# Fitting a minibinder to integration host factor subunit alpha

A phenylalanine juts from a helix of this target, offering a broad, oily ring for a partner to close around. The target is integration host factor subunit alpha from Alphaproteobacteria, part of a protein that bends DNA, and the partner is a 68-residue minibinder. Every structure and binding effect described here is a computational prediction, with no measurement behind it.

Target sequence: MKKTWTRNDLIEAISDNVGLSLSDSSLLIEEIFEFILKELENGFDVKISSFGTFSVKHKRSRIGRNPKTGVEVPITERNVVTFTSSNVLKSSFK

Starting binder: SQAVVTLALLSLAKAMREASAEQRAEEAAAGAEDEEEEEEEGTYTVSMSTFREVLRSARELTLSLLQQ

Predicted structure:
Amino acid sequence: MKKTWTRNDLIEAISDNVGLSLSDSSLLIEEIFEFILKELENGFDVKISSFGTFSVKHKRSRIGRNPKTGVEVPITERNVVTFTSSNVLKSSFK
Amino acid sequence: SQAVVTLALLSLAKAMREASAEQRAEEAAAGAEDEEEEEEEGTYTVSMSTFREVLRSARELTLSLLQQ
Repeated sequence: MKKTWTRNDLIEAISDNVGLSLSDSSLLIEEIFEFILKELENGFDVKISSFGTFSVKHKRSRIGRNPKTGVEVPITERNVVTFTSSNVLKSSFK
Repeated sequence: SQAVVTLALLSLAKAMREASAEQRAEEAAAGAEDEEEEEEEGTYTVSMSTFREVLRSARELTLSLLQQ
């Protein structure tokens, strides 16, 4: 299922503690990050409006080579997370 | 609130950029380059295990910034 999440949607979906104390902020931050992680672990993209998209891809194994030593190194099959920023975010990045 | 969420997401994006750059450097040194790793403008890629570390770092950065 593909769904675009606003910042308010994230707040509403994962927190009923809306205080601005450091401990409430820590809880909110952790719940947002855990949400993103769990969606990606389940194979779902997470698109956040005006921010960007996290996606997960499966990378196949192959043989690489260390250019400093010349030693061949295997590159294992793995899952990777890709973040693509929105144009709005790019203009805000310093 | 929304301000906390925005700061957390910006810190996460910054941490993703830094981790991706480090991973790209390690992969180039190992000869493990991938075409997707060559897409550098606004696109950042890390392993799933590294992503978990990225989230931890982003949380610490966000909390540090909130104390200022």

That ring is target F33, and both binder helices rest against it. Between them in sequence, an acidic loop runs past the target's basic arm, and a short strand pairs with the target's own. Each candidate makes several swaps in the running best, so an outcome belongs to the whole set. Swaps always name binder residues.

## The core between the helices

The first candidate is R17→V + E33→W + F51→M, and its predicted affinity for the target is roughly maintained. Binder F51 touches target I36, L37, L40, F54 and V81, whereas methionine keeps only V81. V17 gives up target F93, while W33 finds target N66 and P67. Gains may offset losses, and the starting design stays the running best.

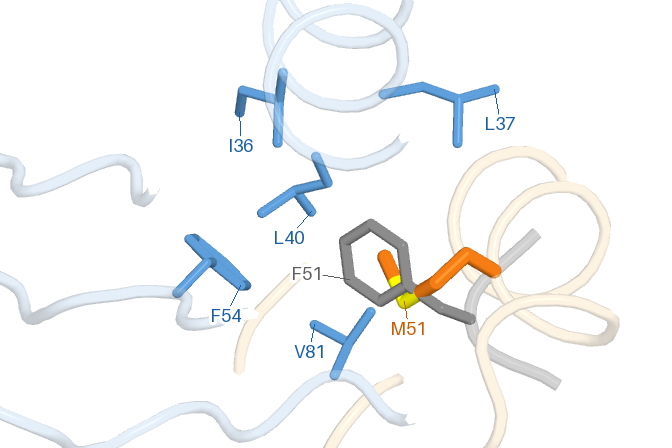
F51→M near target I36, L37, L40, F54 and V81, with the old side chain gray, the new one orange and target residues blue. Each close-up shows one of several predicted models, with close polar atoms joined by dashes; the text counts only contacts that most of the models share.

Here's the deal with M16→S + E33→R + E41→A + R59→M: it is predicted to bind far worse. No reliable bound arrangement emerges, so only the old contacts offer clues. Binder M16 lies against target F83, and binder R59 hydrogen-bonds to target S26 and pairs with target E30. Serine is much smaller than methionine, and methionine cannot form a salt bridge, so either swap could contribute.

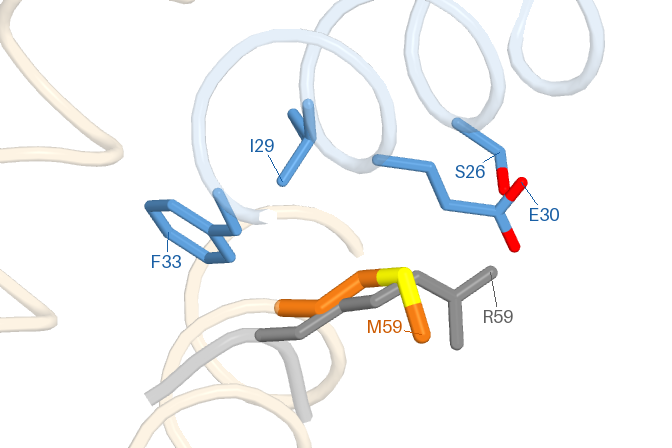
R59→M beside target S26, I29, E30 and F33.

Benchmarked against the running best, L9→R + L12→I + A28→V ranks far lower for predicted binding. Binder L9 sits against target R7, I48 and F51. Arginine hydrogen-bonds to the backbone of target S50, but loses I48 and brings positive charge close to R7. Repulsion in a largely oily spot is a plausible cost, even though binder I12 adds contact with target F51.

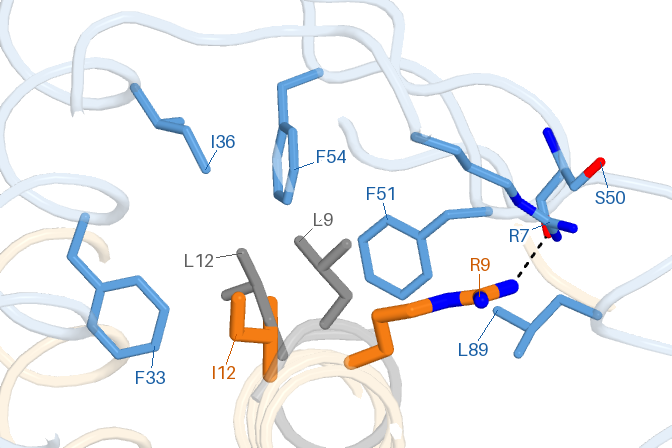
L9→R and L12→I among target R7, F33, I36, S50, F51, F54 and L89.

Within the binding region, Q2→Y + A13→F + V46→F + S47→I strongly disfavors binding in the prediction. The complex is too uncertain to read. Little A13 of the binder already meets target F51, F83 and F93, and binder V46 pairs backbones with target V81. Rigid rings may crowd these places, though that is a guess.

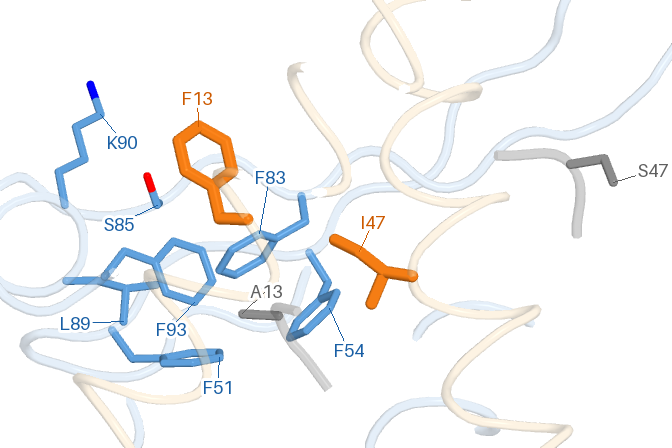
A13→F and S47→I laid onto the earlier design's pose, with target F51, F54, F83, S85, L89, K90 and F93.

## The second helix and its neighbors

With E36→W + M48→R + L55→I + L66→F, the binder's predicted hold on the target loosens. Binder R48 keeps the backbone bond to target N79 but loses methionine's contact with L40 and V81, hydrophobic partners that suit a charged group poorly. W36 forfeits a salt bridge to target K59, and I55 no longer reaches target L37. Binder F66 picks up target S25, apparently too little to compensate.

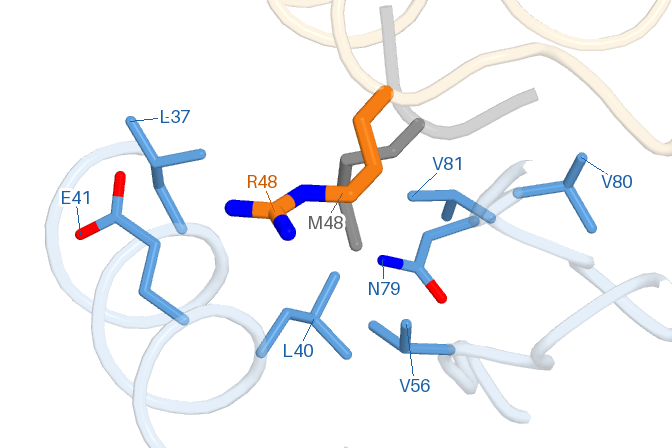
M48→R near target L37, L40, E41, V56, N79, V80 and V81.

The A13→R + E37→D + R59→F candidate's predicted affinity increases, and it becomes the running best. Binder F59 gives up arginine's hydrogen bond and salt bridge but lies across target S26, I29, E30 and F33, a surface that may suit a flat ring. Binder D37 forms salt bridges with target K59 and R78, where glutamate had no lasting partner. R13 rests on target F51 and F83, presumably using its long hydrocarbon stem. Any of these could help, and all three carry forward.

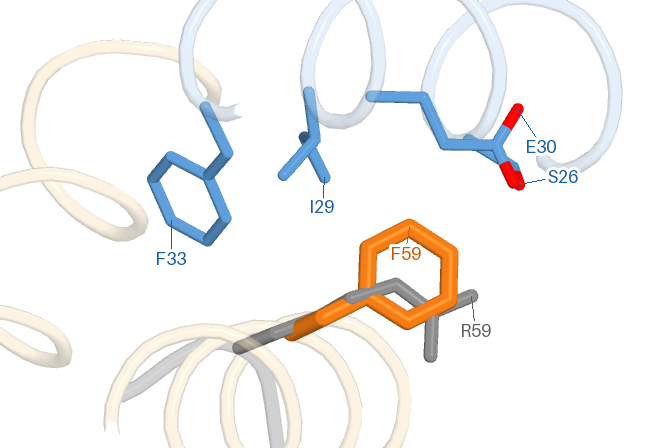
R59→F against target S26, I29, E30 and F33.

The story with A28→V + A32→H + F59→M is that it is expected to bind worse. Binder M59 keeps target I29, E30 and F33 but lets go of S26. V28 finds no stable partner, H32 only grazes the target, and binder D34 loses its salt bridge to target K59. A flexible chain may cover this patch less well than the ring.

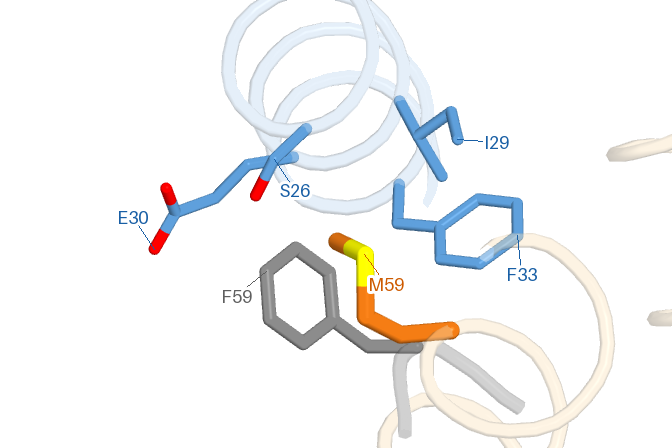
F59→M beside target S26, I29, E30 and F33.

## The aromatic patch and the strand's end

Set against the running best, L9→Y + E36→D + E41→M + L66→S ranks far lower for computed binding. Binder Y9 leaves target I48 and spreads over F51, F83, L89 and F93, with a hydrogen bond to S85. Meanwhile, binder A8 and L12 both lose target F33, suggesting that the first helix has shifted. The shorter D36 drops its salt bridges to target K57 and K59, and S66 slips off target L22. One residue's rich new contacts can come with losses all around it.

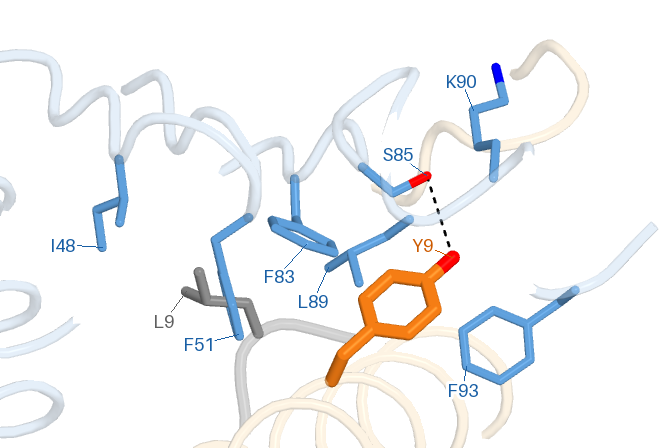
L9→Y among target I48, F51, F83, S85, L89, K90 and F93.

At the interface, Q2→E + A30→E + M48→L + F59→R is predicted to disfavor binding. Binder L48 retains target N79 but loses L40, E41 and V81, so being hydrophobic seems insufficient without methionine's reach. The returning R59 touches target I29 and F33 without recovering its original polar bonds. Binder E2 gains target R7 and I11, yet the set still falls short.

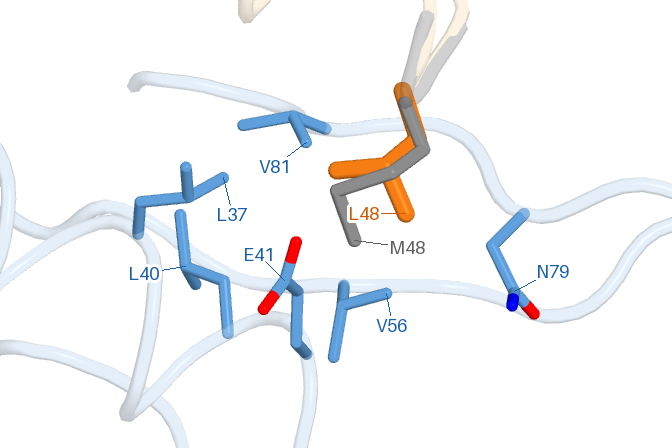
M48→L near target L37, L40, E41, V56, N79 and V81.

## The loop and the helix faces

With E18→R + A30→L + E33→P, the modelled hold on the target is essentially unchanged. Position 18 has no consistent partner before or after, and binder L30 and P33 merely brush the target, like the residues they replace. Binder A32 gains a backbone hydrogen bond with target R62. These positions seem tolerant, but the running best stays.

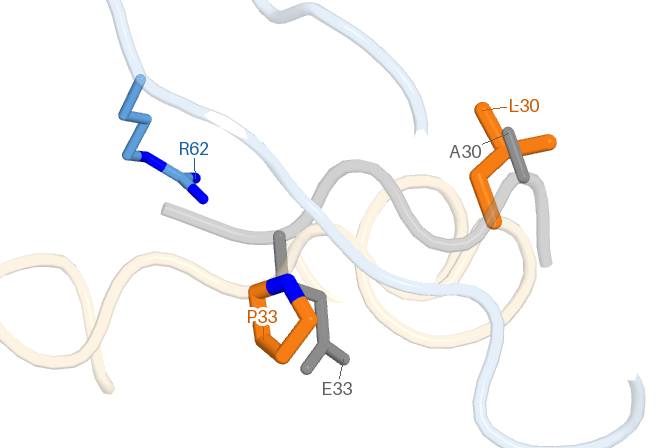
A30→L and E33→P near target R62.

For G42→P + R52→V + L55→T + F59→I, predicted affinity decreases. Binder V52 cannot make arginine's salt bridge to target E41, T55 loses target L37, and I59 loses target S26. P42 preserves the backbone bond to target S85 and adds contact with K90. The likely cost is in the second helix, where shorter side chains cover less of the target.

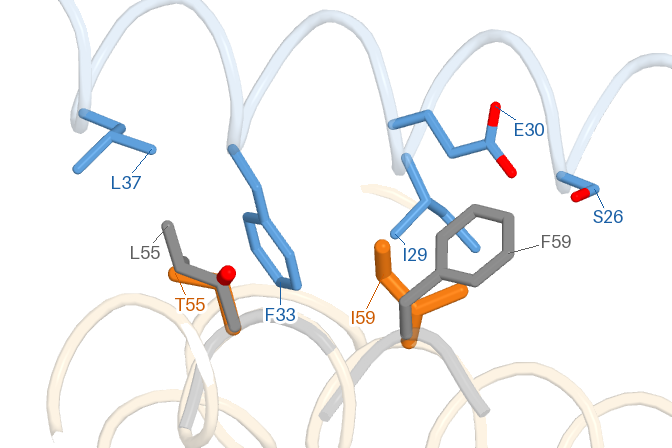
F59→I and L55→T against target S26, I29, E30, F33 and L37.

## The strand and the first helix

As for L9→I + A32→S + Y44→T + L55→F, it is predicted to bind far worse, with no dependable placement on the target. In the running best, binder L9 meets target I48 and F51, Y44 lies on target F83, and L55 touches target F33 and L37. All three change shape at once, so the cause cannot be pinned down.

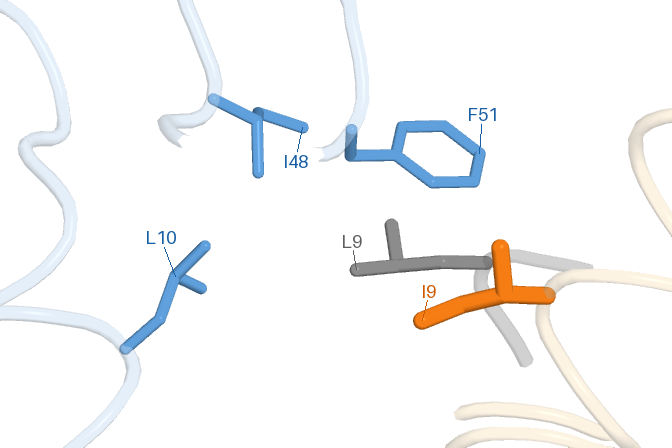
L9→I laid onto the earlier design's pose, with target L10, I48 and F51.

Compared with the running best, Q2→V + T43→V + V46→F + F51→Y ranks far lower for predicted binding. Again, there is no trustworthy complex to inspect. Tyrosine would bring a hydroxyl into the greasy pocket around binder F51, while F46 adds bulk to the paired strand. Either might be costly, though methionine at 51 was tolerated in another set.

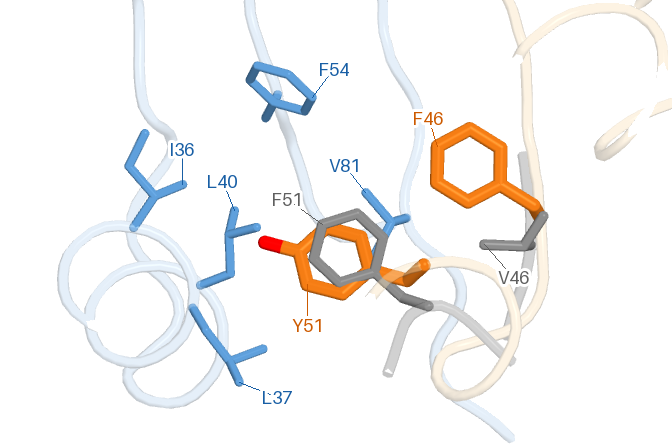
F51→Y and V46→F near target I36, L37, L40, F54 and V81.

In the binding region, V5→L + R13→Y + A32→W + A58→M weighs heavily against predicted binding. Binder L5 keeps target I32 but loses I14 and L28. Y13 adds target L89, M58 stays on target F33, and W32 only skims target R78. Binder V4, A8 and M16 all shed contacts, as though the extra bulk unseats the first helix.

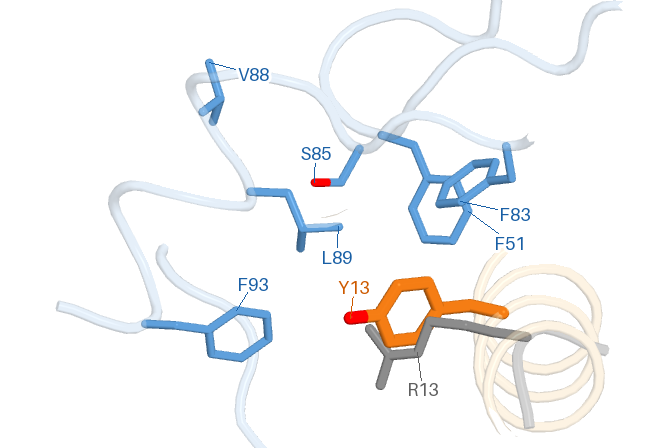
R13→Y among target F51, F83, S85, V88, L89 and F93.

With Q2→V + M16→L + G42→Y + V46→F, the computed hold loosens sharply. Binder L16 adds target F54, Y42 adds target K90, and the backbone bonds at 42 and 46 survive. However, binder M48 loses target L40 and its backbone bond to N79, and R13 leaves target F83. The strand's end may be pried away. Every candidate containing V46→F has fared far worse, though none tests it alone.

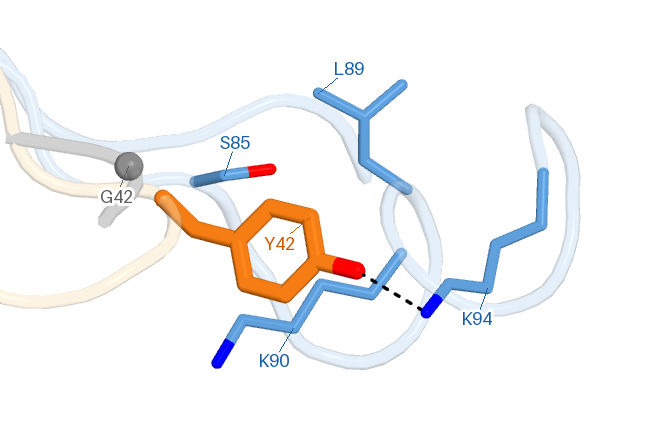
G42→Y near target S85, L89, K90 and K94.

## The target's arm

The predicted affinity of A30→L + A32→K + E35→P + L63→I increases, making it the running best. Alanine at 32 hardly reaches target V73 and I75, whereas lysine lies against both and makes a backbone hydrogen bond with target R62. Its slim stem may fit where histidine and tryptophan found little purchase. Binder L30 and P35 make little or no contact, I63 keeps target S26, and binder D34 loses a salt bridge to R62. The contacts point to K32, but no candidate isolates it.

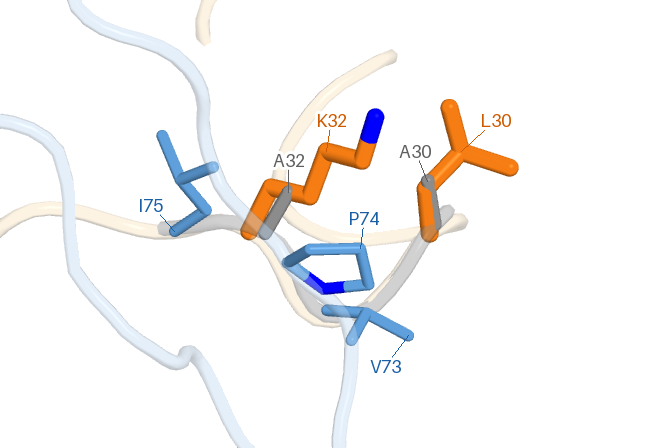
A32→K and A30→L beside target V73, P74 and I75.

## What this target wants

That last candidate is the best overall, with a confidently modelled interface and better predicted binding than the start. It carries A13→R + A30→L + A32→K + E35→P + E37→D + R59→F + L63→I.

Final binder: SQAVVTLALLSLRKAMREASAEQRAEEAALGKEDPEDEEEEGTYTVSMSTFREVLRSAFELTISLLQQ

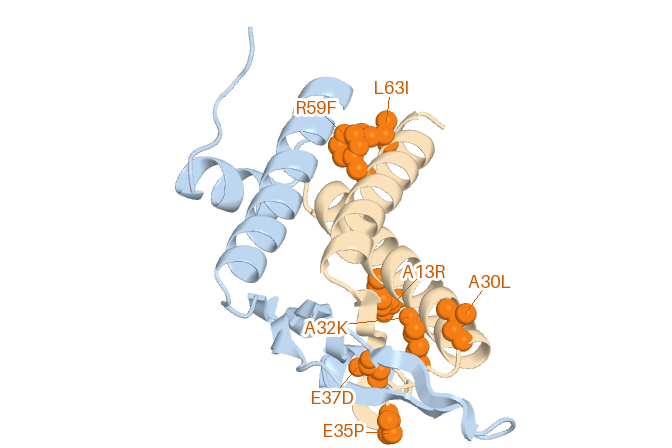
The final complex, with the target pale blue, the binder pale orange and side chains that differ from the start as orange spheres.

The predictions favor a closely fitted hydrophobic core. Binder A8, L12, L55, A58 and F59 surround target F33, with phenylalanine the preferred choice at 59. Binder V5 and L9 seat the first helix, while R13 and M16 meet the target's aromatic patch. Binder M48 supplies a long, uncharged chain for target L40 and V81, next to the pocket filled by binder F51.

Around that core, they favor keeping backbone pairing at binder 42, 44, 46 and 48, with valine at 46. Acidic residues at binder 34, 36 and 37 complement target K57, K59 and R78. Lysine at 32 reaches the hydrophobic side of the arm, and arginine at 52 pairs with target E41.

The predictions disfavor candidates that replace L9, put rings at 13 or 46, or trade away M48 or L55. Since those swaps always came with others, each is a caution rather than a rule. Above all, the modelled complexes favor side chains that add contact while leaving their neighbors seated.